# Side-chain changes in a minibinder against an oomycete protein-disulfide reductase

The starting design is an 83-residue helical minibinder. Its target is a protein-disulfide reductase from Oomycota, or possibly one domain of it.

Target sequence: MTLLEKLLGSTLVSRRGQVPTDQALENKSVVGLYFTASTCHPCQAFTPILATVYRNMSLAAYKSLAMKDQMDVVLVSMDRDEFAFRDYLLQTPFLAVPFQRRQVAQDLWKRYDVKKIPTLIFVNEHGDEIERDGRRFIENHYMDVPTIWQHLDMRQQREEMP

Starting design: MTLEELKEYVDDMLKKAGYSEEQTELVVELVGDMAKILGVKSPKQLNRLYKLIKKFSKFIPKGIPIYDINMKIAKKIKEALNE

Modelled complex:
Amino acid sequence: MTLLEKLLGSTLVSRRGQVPTDQALENKSVVGLYFTASTCHPCQAFTPILATVYRNMSLAAYKSLAMKDQMDVVLVSMDRDEFAFRDYLLQTPFLAVPFQRRQVAQDLWKRYDVKKIPTLIFVNEHGDEIERDGRRFIENHYMDVPTIWQHLDMRQQREEMP
Amino acid sequence: MTLEELKEYVDDMLKKAGYSEEQTELVVELVGDMAKILGVKSPKQLNRLYKLIKKFSKFIPKGIPIYDINMKIAKKIKEALNE
């Protein structure tokens, strides 16, 4: 059980249902924490871009297992309505902090000093920030998944070395 | 041509080429999202994209990783925007 897994709580959800956090994030060296809400207009523009990167990582698994097995995305939703949360989650390929775990979402918001949405922060298995401006980085590179992975992998290795 | 008609063509093309339903779904959703993100939305642009993909599809040998096919389609989406 990594420190990041403890911060996220014992259970995550996806459009396919509940999954234990340690199972969902097994072998993940990079996790994108995506602070968002279904009613947020800029989030509605960014979410498809992030989904493009996620799906391309999934496709890369049919060529190289390393890319898919090393990265995932967890939504941290600020939605106040469970129906809105569920509808949003069903439209994405991502994992998410369960709606009922409001304290987990609030603690993540505080821990990472999140000030606005959308915010995407890439972290390692210890919860250390490897790319805090993930939104802009993804927007600039979403058509070049190998470059995205190379960047995140290099920064993840640097964080582990000190 | 509509975006849904294009997505249906891509789905059918990949299934006929022997790719799994999971692989096909990923690519079809990517085509939709990329076209939306890049602004390929007019019937003329979509018809041009269809023609580019159809021409490319004639040369898909079996066994090419689905990732490489997707990257070539993404390149065609960019071409359709600039024409």

The binder rests mainly on its second helix. Along it, Q23 touches the target's Y62, L26 and V27 meet the target's L59, and E29 and L30 lie against the target's R55. Further on, D33 forms a salt bridge with that arginine, and I37 sits against the target's P48, I49 and Y142. From the fourth helix, I66 also reaches the target's L59.

Each candidate is made from the best design so far and compared with it. All structures and outcomes here are computed rather than measured, with each predicted complex scored at its interface.

## Y67->W and D68->Y

The first candidate enlarges Y67 and D68, two residues of the binder's fourth helix with no steady contact with the target. The pair is expected to hurt greatly. The binder can no longer be placed reliably, so no contacts explain the result, and neither change is kept.

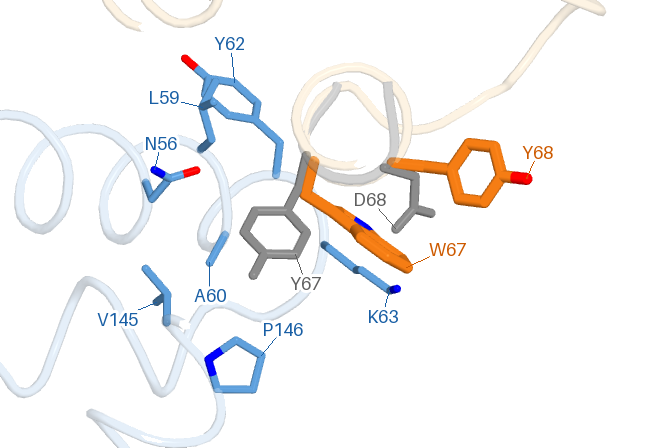
Y67->W and D68->Y are laid onto the earlier pose, with old side chains in gray, new ones in orange and target residues, including L59, Y62 and P146, in blue. Throughout, dashed lines are the polar contacts of just the one model drawn; the text goes by what most predictions agree on, which may be fewer bonds.

## L30->N

The binder's L30, midway along helix 2, lies against the target's T52, R55 and N56. Asparagine here is predicted to boost binding greatly, and it is carried forward. It still touches T52 and R55 and adds hydrogen bonds to R55 and N56. A small amide probably suits this polar patch better than a hydrocarbon does.

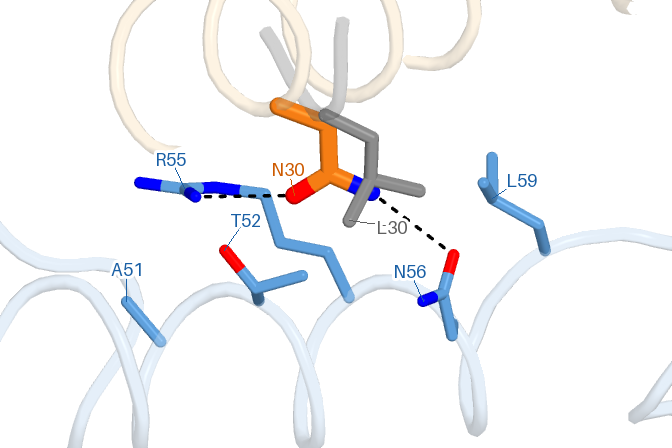
L30->N is shown with the target's T52, R55 and N56.

## N30->L and F59->K

This candidate returns the hydrogen-bonding N30 to leucine and puts lysine at F59, which rests on the target's M143 and D144 from helix 3. It is far inferior by the score. K59 gains a salt bridge with D144 but leaves M143, while L30 loses the hydrogen bonds. The reversal alone could account for a large drop, so the lysine's own effect is unclear.

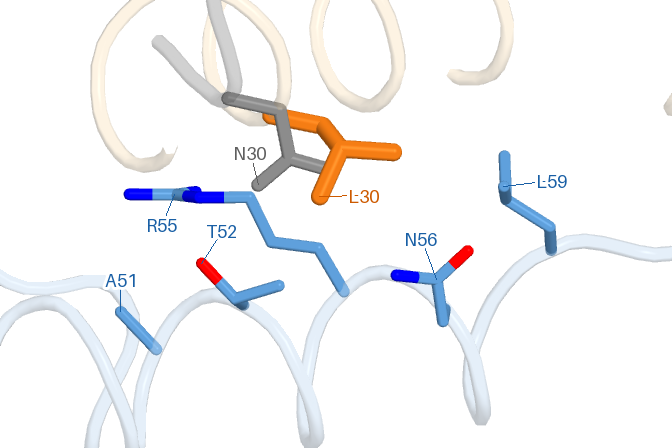
N30->L is shown beside the target's T52, R55 and N56.

## D33->F

The binder's D33 touches the target's P48 and pairs with its R55. Phenylalanine is predicted to diminish binding sharply. No dependable arrangement of the complex emerges, but a bulky, uncharged ring cannot form the salt bridge, which is a plausible cause.

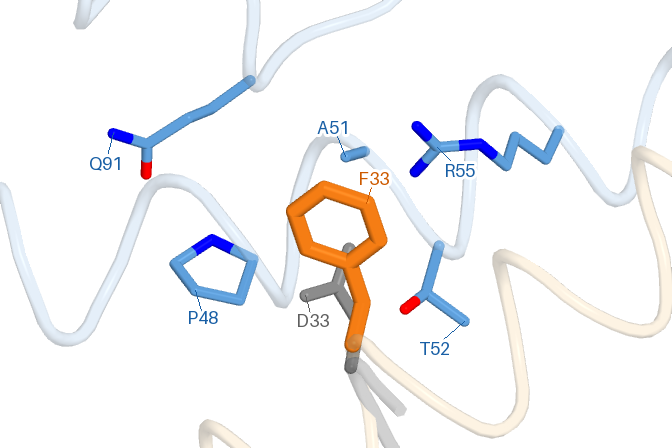
D33->F is shown with the target's P48, T52 and R55.

## N30->D and L52->F

Aspartate replaces N30, the partner of the target's R55 and N56, and phenylalanine replaces L52, which meets the target's Y142 and M143 from helix 3. Together they are expected to hurt badly. The binder's placement becomes uncertain. Losing the amide's hydrogen-bond donor or crowding helix 3 could be responsible, and the two effects cannot be separated.

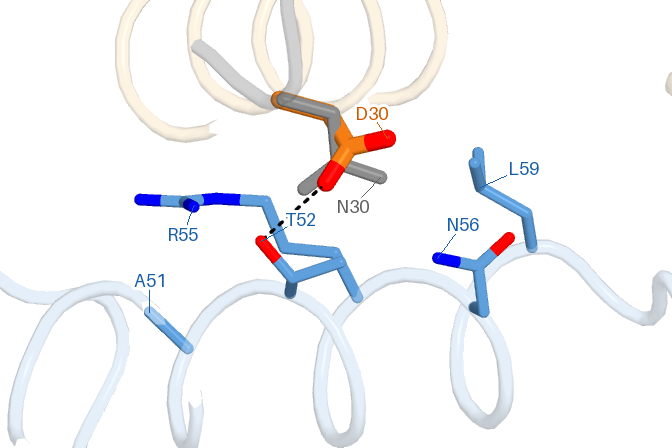
N30->D is shown near the target's T52, R55 and N56.

## F56->V

On the binder's third helix, F56 spans the target's T52, N56, Y142 and M143. The valine candidate is far inferior by the score. V56 retains only M143, and the binder's K36 parts from the target's P48. A short, branched side chain may reach too little of this surface, and valine also tends to suit helices poorly.

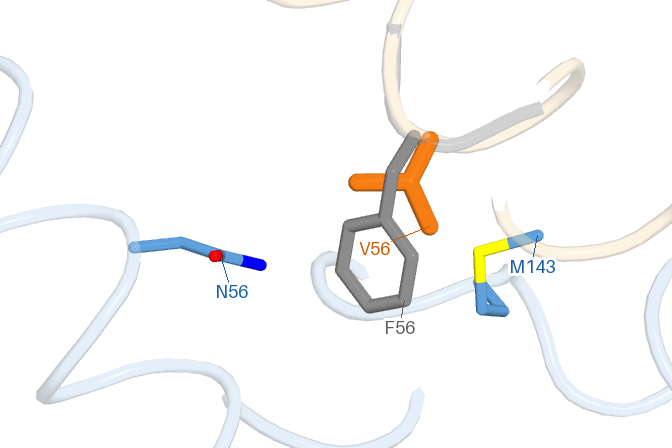
F56->V is shown with the target's N56 and M143, the old binder laid onto the new pose.

## I37->R

In the best design so far, I37 on helix 2 contacts the target's P48 and I49. Arginine is predicted to diminish binding greatly. It touches I49 and the target's Y142 but leaves P48, and the binder's K36 and L52 lose the target's P48 and M143, respectively. A long, charged side chain probably fits this largely nonpolar patch poorly.

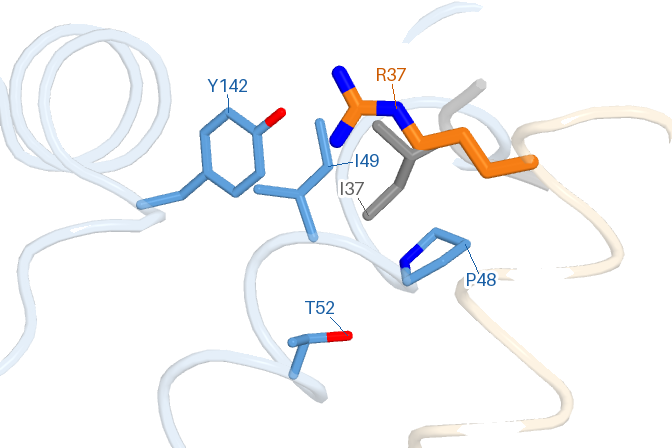
I37->R is shown among the target's P48, I49 and Y142.

## F56->M

Methionine now replaces the F56 ring that covers the target's T52, N56, Y142 and M143. This change is expected to help, and it joins N30 in the best design so far. M56 touches only M143, just as valine did, so the contacts do not explain the gain. Its longer, flexible chain may settle more comfortably between the proteins.

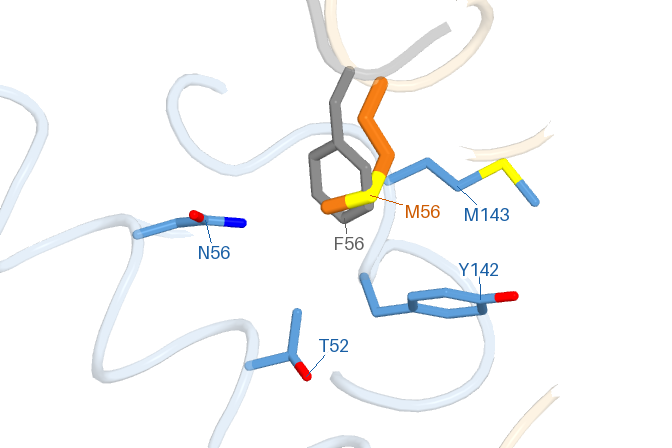
F56->M is shown with the target's T52, N56, Y142 and M143.

## L38->M and I64->E

The binder's L38, on helix 2, has no lasting target contact, and its loop residue I64 only grazes the target's A61. With methionine and glutamate in their places, the candidate is superior by the score, and both changes are kept.

M38 brushes the target's Y142, while E64 rests on A61 and hydrogen-bonds to its backbone. The binder's I37, M56 and I66 also pick up the target's Y142, T52 and A60, respectively. The interface seems to seat more closely, though neither change can be credited alone.

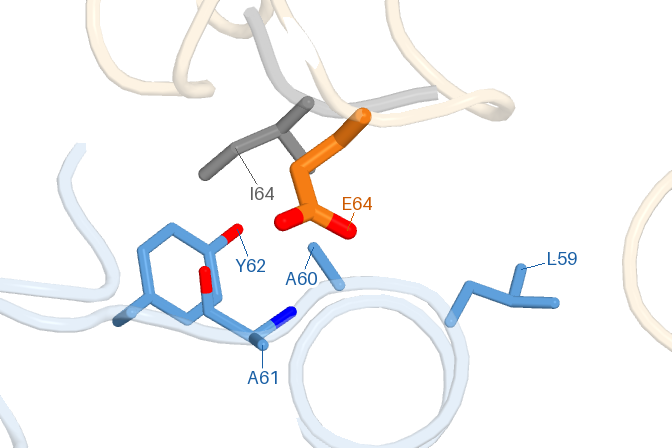
I64->E is shown beside the target's A60, A61 and Y62.

## N30->T

The binder's N30 touches the target's T52 and hydrogen-bonds to its R55 and N56. Threonine, another small polar residue, is expected to hurt. It merely skims those residues and makes neither bond, probably because its hydroxyl does not extend as far as the amide.

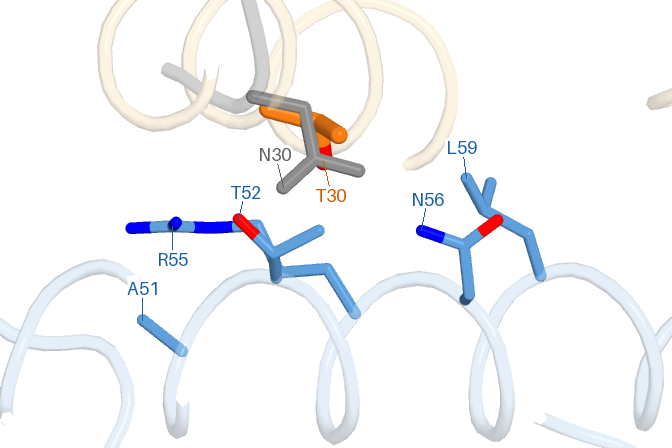
N30->T is shown with the target's T52, R55 and N56.

## M56->K

The binder's M56 now lies against the target's T52 and M143. Lysine is predicted to diminish binding markedly. It keeps M143 and even hydrogen-bonds to T52. The cost of partly burying a charge likely outweighs that bond, so an added interaction need not mean a better design.

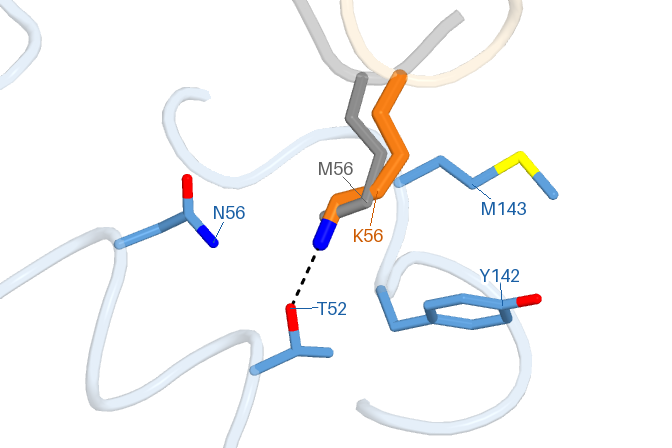
M56->K is shown near the target's T52 and M143.

## M38->V

The binder's M38 makes only glancing contact with the target's Y142. The valine candidate is inferior by the score. V38 has no steady partner on the target, and the binder's N30 trades its hydrogen bonds with the target's R55 and N56 for one with T52. The binder's P61 also leaves the target's Y62, suggesting that an edge position can shift how the whole binder sits.

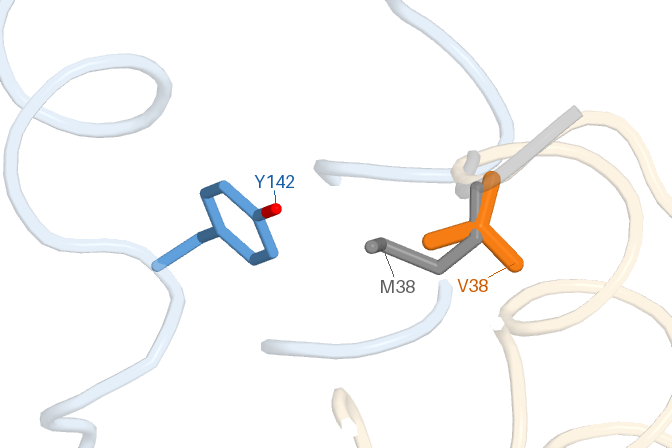
M38->V is shown with the target's Y142.

## D33->S and F59->V

Both changes shorten a binder side chain: D33, which pairs with the target's R55, and F59, which covers the target's M143 and D144. The combination is expected to hurt severely. The prediction settles on no trustworthy pose. Losing the salt bridge would fit the D33->F result, but removing the ring at 59 may contribute too.

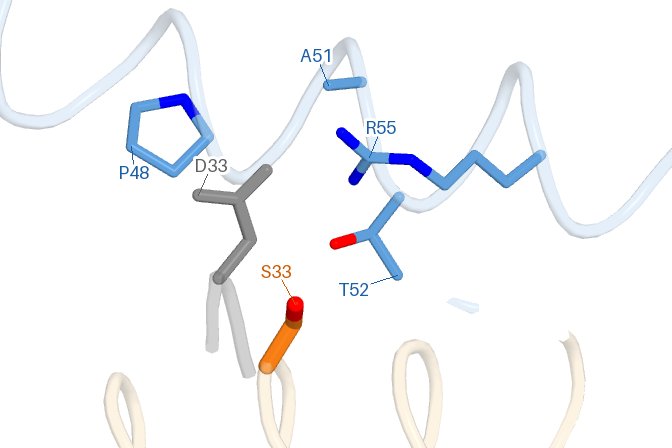
D33->S is shown beside the target's P48, T52 and R55.

## I37->L

At this stage the binder's I37 contacts the target's P48, I49 and Y142. Its isomer leucine is predicted to diminish binding. L37 holds P48 and I49 but misses Y142, and the binder's M56 loses the target's T52, although E64 gains the target's Y62. Shape appears to matter here along with nonpolar character.

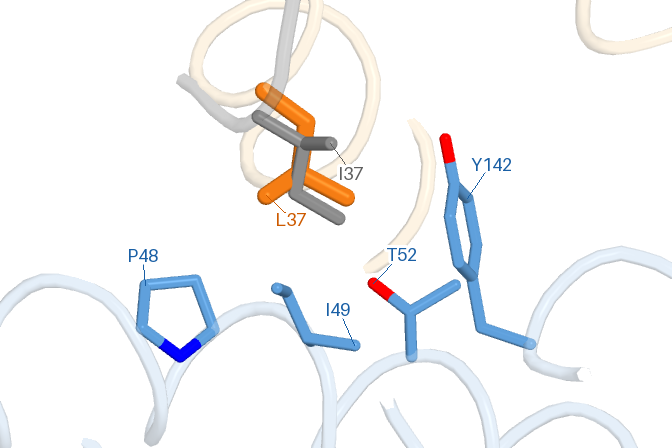
I37->L is shown with the target's P48, I49 and Y142.

## I37->E

Glutamate takes the place of the same isoleucine against the target's P48, I49 and Y142. This candidate is far inferior by the score, and its position on the target is unresolved. Since arginine also fares badly, the patch probably disfavors charge of either sign.

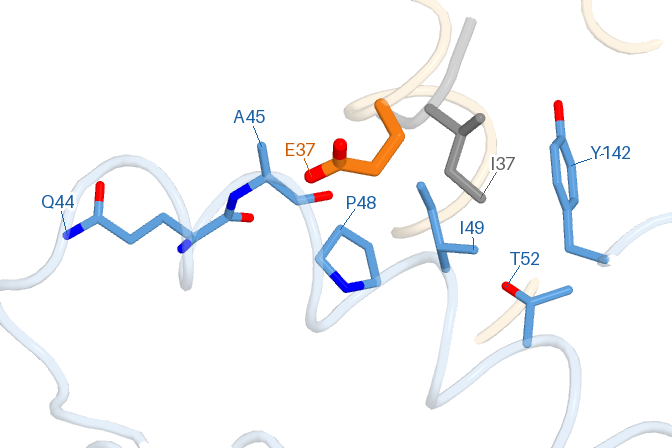
I37->E is laid onto the earlier pose, near the target's P48, I49 and Y142.

## E22->K

Near the start of helix 2, the binder's E22 lightly touches the target's R16. Reversing its charge is expected to hurt. K22 finds no steady contact, the binder's M56 and P61 lose the target's T52 and Y62, and I66 moves from the target's A60 to A61. Repulsion from the target's R15 and R16 is a possible cause.

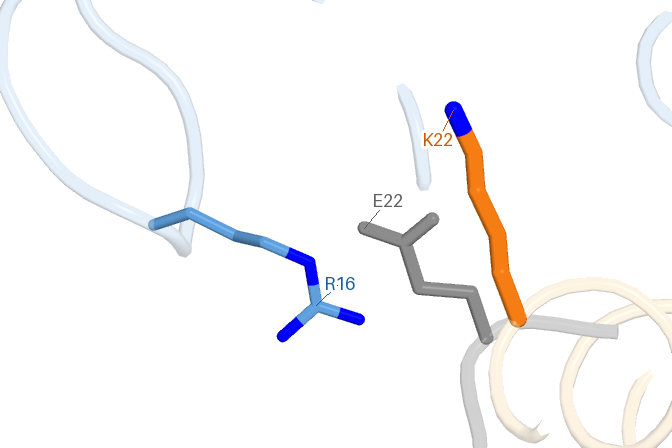
E22->K is shown with the target's R16.

## The resulting design

The best design overall carries L30->N, L38->M, F56->M and I64->E. It is far superior to the start by the score, and its interface is predicted with confidence.

Final design: MTLEELKEYVDDMLKKAGYSEEQTELVVENVGDMAKIMGVKSPKQLNRLYKLIKKMSKFIPKGEPIYDINMKIAKKIKEALNE

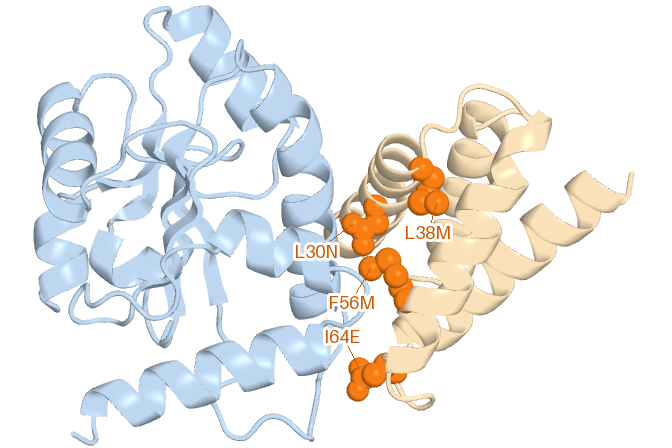
The whole final complex is shown with the target in pale blue, the binder in pale orange and the side chains that differ from the start as orange spheres.

## What this target wants from a binder

Around the target's R55, the predictions favor polar partners on helix 2. Asparagine at binder position 30 hydrogen-bonds to the target's R55 and N56, and aspartate at 33 supplies a salt bridge. The binder's E25 and E29, never varied here, add salt bridges among the target's R15, R16 and R55, and nearby position 22 does better as glutamate than as lysine.

Across the target's P48, I49, Y142 and M143, they favor nonpolar side chains of particular shapes: isoleucine at binder position 37 and methionine at 56, flanked by L52 and F59. At the edges, methionine at 38 and glutamate at 64 are favored as a pair, while the binder's L26, V27 and I66 cover the target's L59.

The predictions argue against leucine or threonine at 30, phenylalanine at 33, charge or leucine at 37, valine at 38, and valine or lysine at 56. They also disfavor enlarging 67 and 68 together, even though neither starts with a steady hold on the target.